User: What surface of the target, a DUF952 domain-containing protein from Alphaproteobacteria, does this 86-residue minibinder cover?

Target: MADRIVYKILTSAEHEIFERTGSFSGSPADLADGFIHFSTGAQVPGTLDRHFSGQSDLMLLAVDCGLLDPAAMRWEPARGGQLFPHLYAVLPWGAVVAVCPVTRDANGQVQLPV

Starting binder: MSIAEELLEEVAERALRKAEEADEVEIKMRFEKLPGGKIRFTLEYTLVKNGKIESRVVWFLMHYNKRSRELYERIRRRIEEFLKKR

In silico complex, binder last:
Amino acid sequence: MADRIVYKILTSAEHEIFERTGSFSGSPADLADGFIHFSTGAQVPGTLDRHFSGQSDLMLLAVDCGLLDPAAMRWEPARGGQLFPHLYAVLPWGAVVAVCPVTRDANGQVQLPV
Amino acid sequence: MSIAEELLEEVAERALRKAEEADEVEIKMRFEKLPGGKIRFTLEYTLVKNGKIESRVVWFLMHYNKRSRELYERIRRRIEEFLKKR
């Protein structure tokens, strides 16, 4: 069950709009690339370091892939040859199962919502 | 049980296991009804161990129904029992 979970990092403003409107079409980078970028739990720290360094007011959303169209999900190589989950569709709010702010524990490890 | 319900229970149990080893503990869960037959459960905790503080808040999103309400009450009672024993 937990291996069905992928993660999206949003600003607080993006999260507010997504919850209010019920759908998310992508952050600017997603729109430029033509798909929504997700991370696995293990990939979240690298995504934060590379794309969100120095940013505050970030949210982590846990998304259930089982509630997404499997034909729209692709696992594609990116930097370093690792496969990353990409969604070629609008993300519905109903697929979001948990949310937390981006924080770190006492050891400096990122705290995933699940 | 939905995946959100399973994840809430797993996260709450992990939090209680960490709390067993903490010097100071605050932990609680609450709920809020949302439009469209939905509910948000909020799990919050602060743990202090050896002068280090860890705080966390997580929101879980699911349908409001008898099953999710009973899950909430079961977890809330587990938290209360833990705090009473300290």

Model: It covers a largely hydrophobic patch of strands and loops, including both ends of the target chain. The binder's third strand pairs with the target's backbone at Val97 and Val99, its first helix lies against target Ile5 and Val114, and Arg40 on its second strand forms a salt bridge with target Glu19. All structures and outcomes here are computed predictions, with no experimental measurement behind them.

User: What does I3L/V11G/V58F do to the starting binder?

Model: In the helix, Ile3 touches target Met1, Arg4, Ile5 and Asp64, and Val11 touches target Val114. On the third strand, Val58 meets target Pro113. Predicted binding is greatly reduced. Phe58 adds target Cys100, but Leu3 loses target Arg4 and Gly11 makes no lasting contact. Glycine may also destabilize the helix.

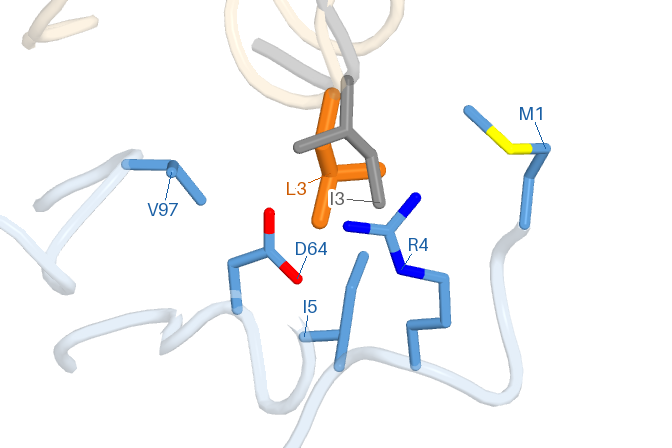
I3L near target Met1, Arg4, Ile5 and Asp64, with the old side chain gray, the new one orange and target residues blue. Throughout, dashed lines are the polar contacts of just the one model drawn; the text goes by what most predictions agree on, which may be fewer bonds.

User: And L7F/E54K/R56N, again from the start?

Model: Helix residue Leu7 rests on target Ile5 and Val114. On the third strand, Glu54 touches target Asp105, while Arg56 meets target Gln111 and hydrogen-bonds to the backbone of Leu112 and Pro113. Predicted binding is improved, making this variant the running best. Phe7 contacts target Tyr7, Ala62, Ala98 and Val114, and Lys54 and Asn56 both engage target Gln111. The ring plausibly fills a hydrophobic hollow better, though its contribution is not isolated.

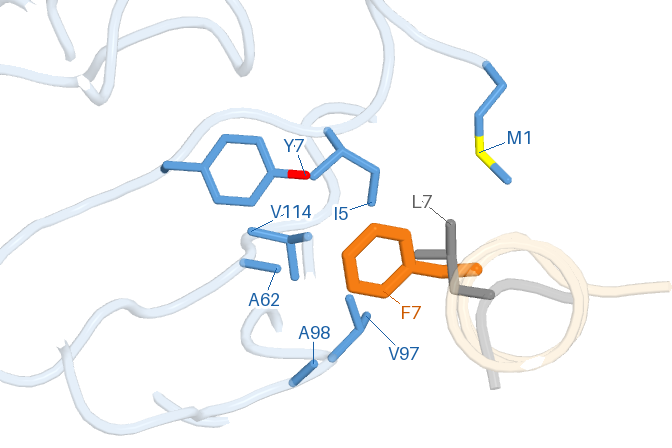
L7F among target Ile5, Tyr7, Ala62, Ala98 and Val114.

User: What if E10Q/V58W is added to that?

Model: Glu10 in the helix only grazes target Met1, and Val58 sits against target Cys100 and Pro113. Predicted binding is reduced, so the pair is dropped. Gln10 brushes target Ala2, and Trp58 additionally reaches target Ala98 and Val99. However, binder Tyr45 loses target Pro113 and binder Lys54 loses target Gln111, suggesting that the bulky ring displaces its neighbors.

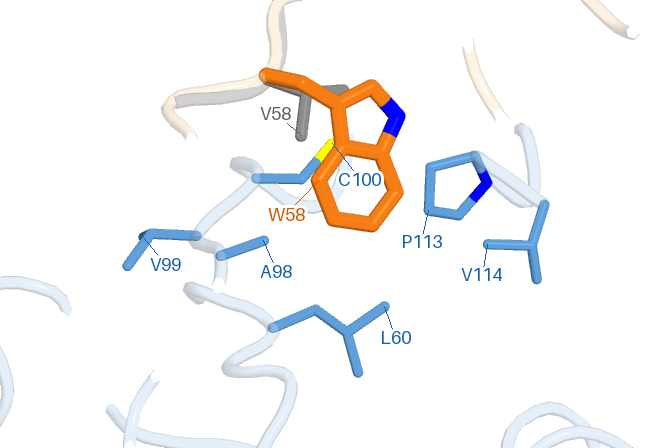
V58W beside target Ala98, Val99, Cys100 and Pro113.

User: How about I3Y/F7Y/F60W?

Model: Ile3 lies against the target's N-terminal residues and Asp64, Phe7 occupies the hollow by target Ala62, and third-strand Phe60 touches target Ala98. Predicted binding is sharply reduced, and the binder cannot be placed reliably. All three side chains grow, so crowding is a possible cause.

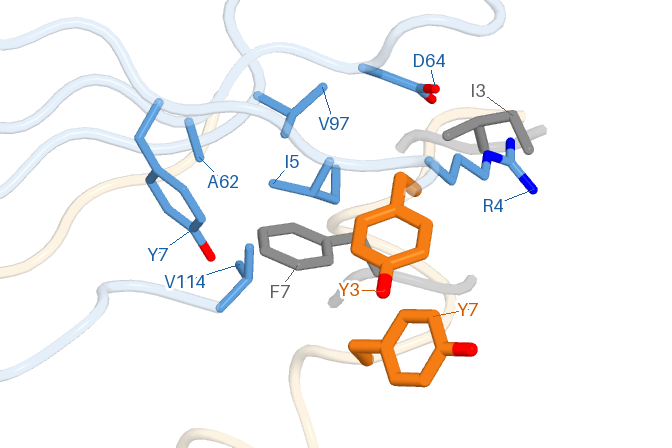
I3Y and F7Y near target Arg4, Ile5, Tyr7, Ala62 and Asp64.

User: What happens with I3T/F7W/Y45G?

Model: This changes the same two helix residues, along with second-strand Tyr45, which leans on target Pro113. Here predicted binding is greatly reduced, with no dependable arrangement to inspect. Tryptophan might overfill the hollow, threonine offers less hydrophobic surface, and glycine could loosen the binder's sheet.

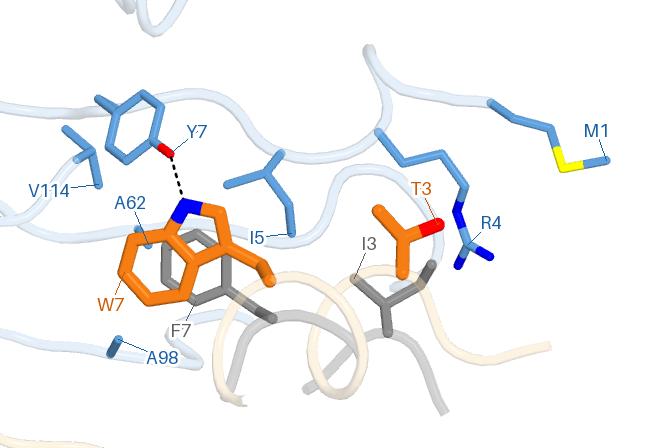
F7W and I3T near target Met1, Ile5, Tyr7, Ala62 and Ala98.

User: And I3S/V58W?

Model: Ile3 spans target Met1, Arg4, Ile5 and Asp64, while Val58 covers target Cys100 and Pro113. The pair leaves predicted binding much reduced. Ser3 hydrogen-bonds to target Asp64 but gives up its other partners, and Trp58 again spreads onto target Ala98 and Val99. Since the earlier V58W variant suffers less, the polar bond probably fails to replace isoleucine's packing.

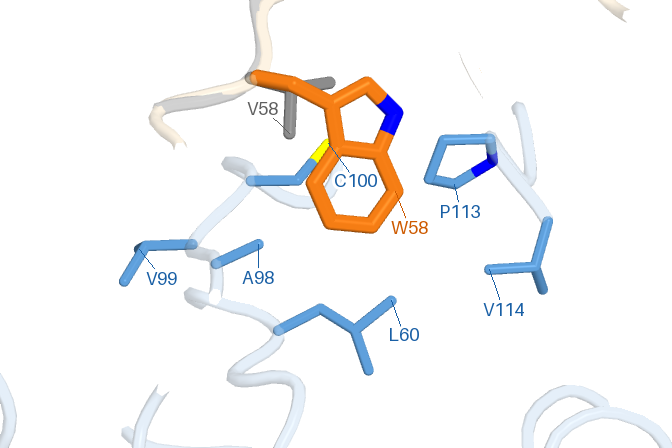
V58W against target Ala98, Val99, Cys100, Pro113 and Val114.

User: What about K54L/F60V?

Model: On the third strand, Lys54 touches target Gln111 and Phe60 touches target Ala98. Predicted binding is essentially unchanged, and the running best stands. Leu54 keeps the same partner, while Val60 only skims target Val97 and Ala98. Neither the charge nor the ring appears essential, although opposing effects could cancel.

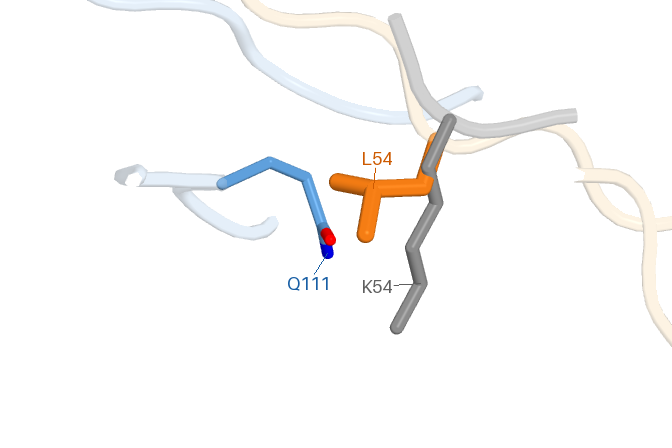
K54L next to target Gln111.

User: How does F7L/V11P/L61F fare?

Model: Phe7 fills its hollow, and Val11 grazes target Pro113 and Val114. Third-strand Leu61 rests on target Trp93 and shares a backbone hydrogen bond with target Val97. Predicted binding is severely reduced, and no trustworthy complex emerges. Proline lacks the backbone hydrogen donor a helix needs, making it a likely culprit, so this says little about Phe61.

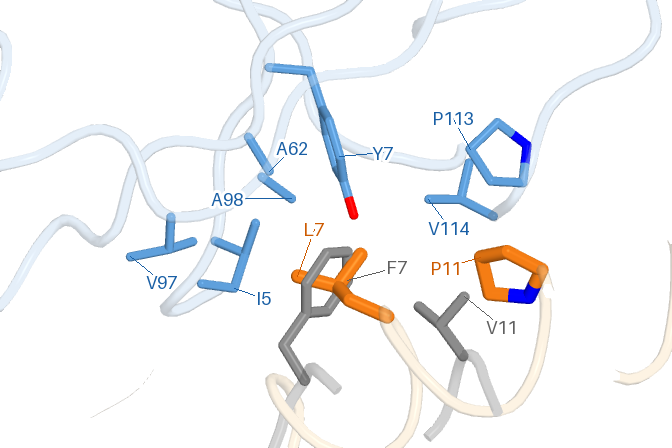
F7L and V11P near target Tyr7, Ala62, Ala98, Pro113 and Val114.

User: What does R14Q/S55A/L61D do?

Model: Helix residue Arg14 hydrogen-bonds to the backbone of target Val114, third-strand Ser55 brushes target Thr103, and Leu61 meets target Trp93. Predicted binding is strongly reduced. Gln14 touches target Val114 without that bond, and Asp61 sits near target Glu19. Repulsion between the acids, together with lost hydrophobic packing, probably contributes.

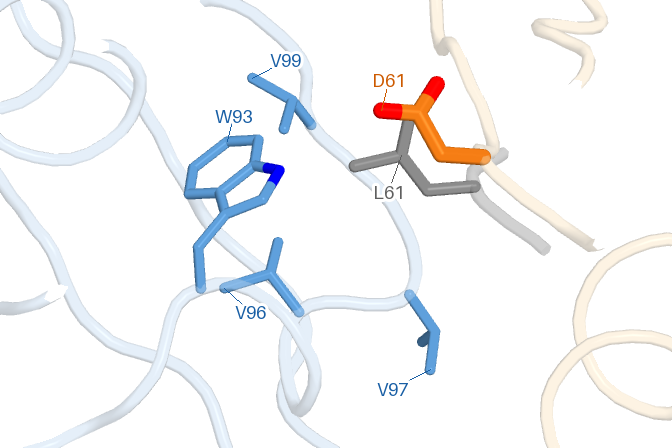
L61D beside target Trp93, Val96, Val97 and Val99.

User: And R14L/S55L?

Model: Again Arg14 starts out bonded to target Val114, with Ser55 just reaching target Thr103. Predicted binding is greatly reduced. Leu55 gains a backbone hydrogen bond to target Thr103, but Leu14 merely rests against target Val114. Losing arginine's polar interaction at the target's C-terminus may matter, though either mutation could be responsible.

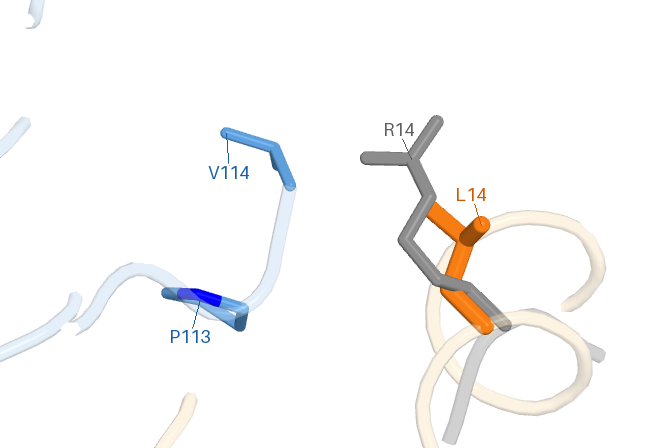
R14L by target Pro113 and Val114.

User: What comes of E10L/K18T/L61M?

Model: In the helix, Glu10 skims target Met1 and Lys18 hydrogen-bonds to the backbone of target Leu112, while Leu61 on the strand contacts target Trp93. This variant has reduced predicted binding. Leu10 settles on target Met1 and Val114, and Met61 adds target Ala98 and Val99, but Thr18 has no stable partner. The lost hydrogen bond may outweigh the added packing.

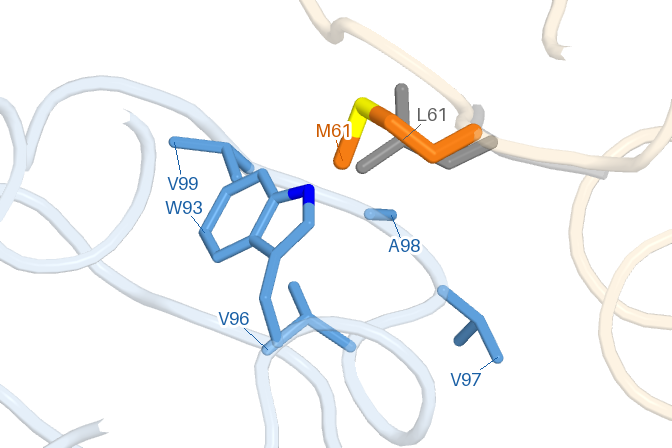
L61M among target Trp93, Val97, Ala98 and Val99.

User: What about I3L/L61I?

Model: Ile3 touches target Met1, Arg4, Ile5 and Asp64, and Leu61 touches target Trp93. With these swaps, predicted binding is reduced. Leu3 loses target Met1, whereas Ile61 keeps leucine's contacts. Only branching changes, so side-chain shape seems to matter at one or both positions.

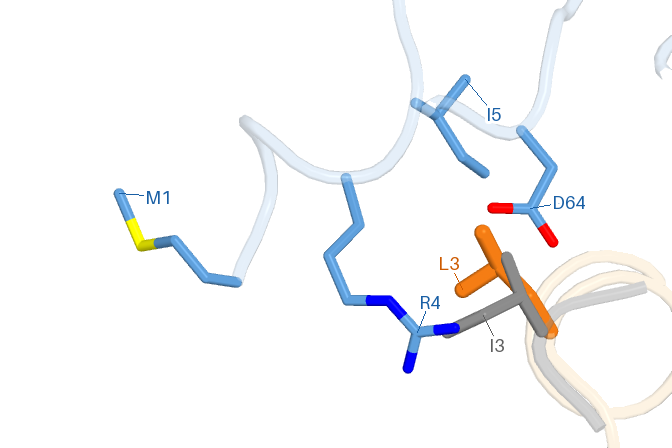
I3L beside target Met1, Arg4, Ile5 and Asp64.

User: And E6R/L61Y?

Model: Helix residue Glu6 lies on target Met1, and Leu61 packs against target Trp93 while pairing with the backbone of target Val97. Predicted binding is improved, and this becomes the running best. Arg6 still touches target Met1, and Tyr61 keeps both interactions while adding target Val99. Its ring may suit this hydrophobic patch, but methionine reaches that valine too, so the contact alone is no explanation. The charge reversal at binder position 6 could also help.

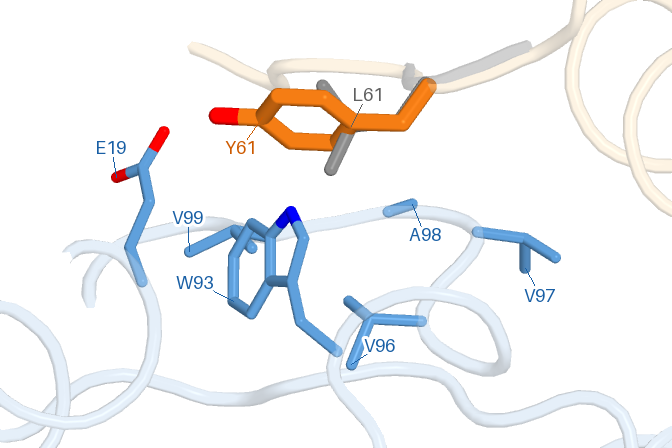
L61Y near target Glu19, Trp93, Val97 and Val99.

User: On that background, what does K38R/W59Y do?

Model: Second-strand Lys38 has no regular target contact. Third-strand Trp59 covers target Val99, Cys100 and Pro101 and bonds to the valine's backbone. Predicted binding is greatly reduced. Arg38 only grazes target Trp93, Gly94 and Val96, while Tyr59 keeps the backbone bond but packs against target Val99 alone. The smaller ring probably cannot span this surface.

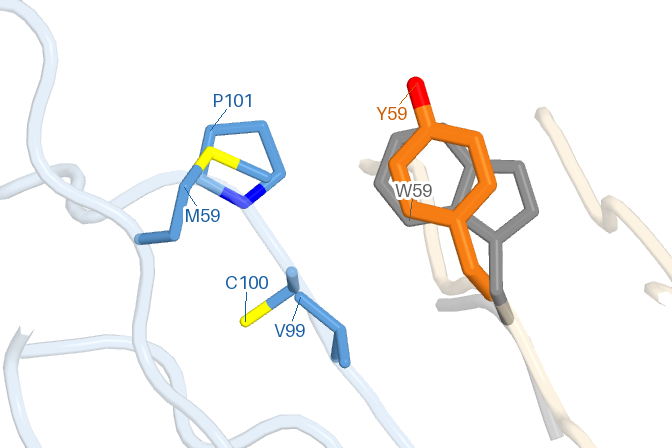
W59Y over target Met59, Val99, Cys100 and Pro101.

User: How about R14K/K54D/F60Y?

Model: In the running best, Arg14 now just brushes target Pro113 and Val114, Lys54 hydrogen-bonds to target Gln111, and Phe60 touches target Ala98. The result is sharply reduced predicted binding. Lys14 has no lasting contact, Asp54 loses the hydrogen bond, and Tyr60 gains one to the backbone of target Pro113. Meanwhile binder Phe7 loses target Tyr7, Ala62 and Ala98, which suggests the helix shifts out of place.

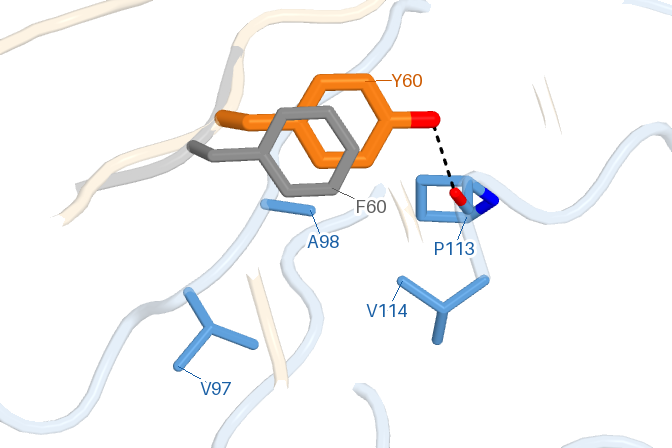
F60Y near target Val97, Ala98, Pro113 and Val114.

User: What happens with V11A/R14F?

Model: Both helix residues make only glancing contact with target Pro113 and Val114. Predicted binding is heavily reduced. Neither replacement holds the target steadily, binder Tyr45 and Asn56 lose target Pro113, and binder Phe7 loses target Tyr7. The faint original contacts do not explain so large an effect, which may be indirect.

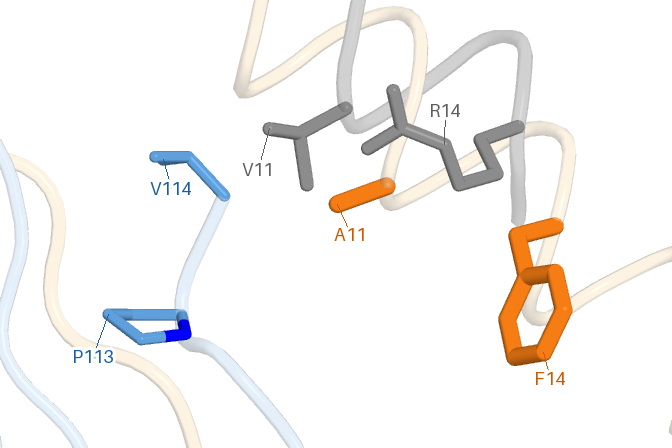
R14F and V11A by target Pro113 and Val114.

User: And S55A/V58M/W59E?

Model: Ser55 has no consistent partner, Val58 touches target Cys100 and Pro113, and Trp59 spans target Val99 through Pro101. Predicted binding is reduced. Met58 adds target Ala98 and Val114, while Glu59 retains only the backbone bond to target Val99. Losing tryptophan's broad face is the likely cost, perhaps partly offset by methionine.

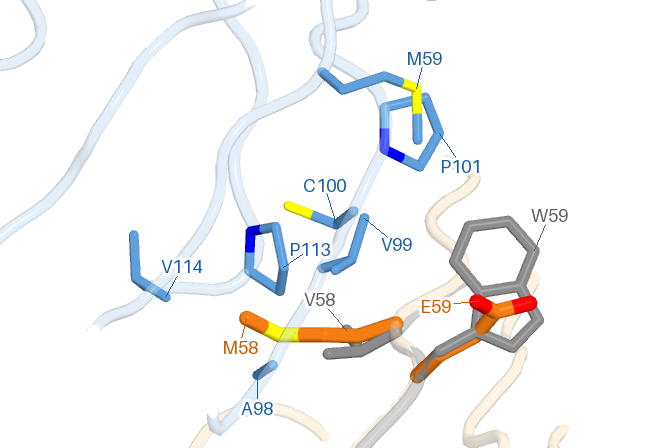
V58M and W59E near target Ala98, Val99, Cys100, Pro101 and Pro113.

User: Which design is best overall, and what does this target want from a binder?

Model: The best predicted binding belongs to the design carrying E6R/L7F/E54K/R56N/L61Y, whose interface is modelled with confidence.

Final binder: MSIAERFLEEVAERALRKAEEADEVEIKMRFEKLPGGKIRFTLEYTLVKNGKIKSNVVWFYMHYNKRSRELYERIRRRIEEFLKKR

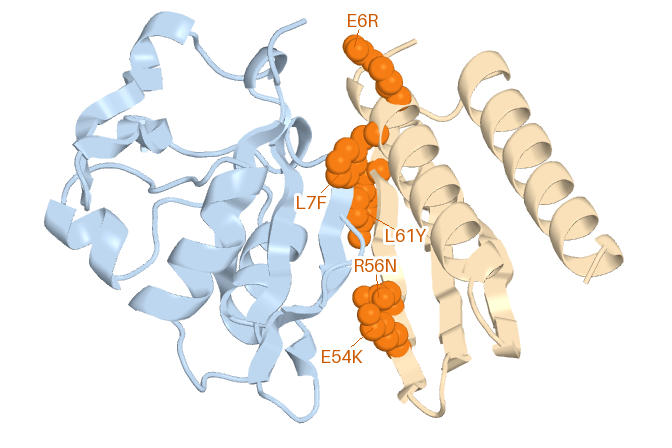
The whole final complex, with the target pale blue, the binder pale orange and side chains that differ from the start as orange spheres.

The predictions favor a binder strand paired with the target's backbone at Val97 and Val99, surrounded by closely fitting hydrophobic side chains. Because every variant combines mutations, preferences at single positions are inferences. On that strand, they point to compact Val58 against target Cys100 and Pro113, broad Trp59 across target Val99 through Pro101, and Tyr61 beside target Trp93. In the helix, they favor branched Ile3 at target Ile5 and Asp64, and Phe7 in the hollow formed by target Tyr7, Ala62 and Ala98.

Around this core, the favored design keeps Arg40 opposite target Glu19, Lys54 and Asn56 near the target's C-terminal stretch, and Arg14 and Lys18 in the helix. Binder positions 54 and 60 tolerate leucine and valine together. The predictions argue against glycine or proline in the binder's helix, replacing its Ile3 or Arg14, rings larger than phenylalanine at position 7, added bulk at 58, smaller side chains at 59, and an acid at 61 near target Glu19.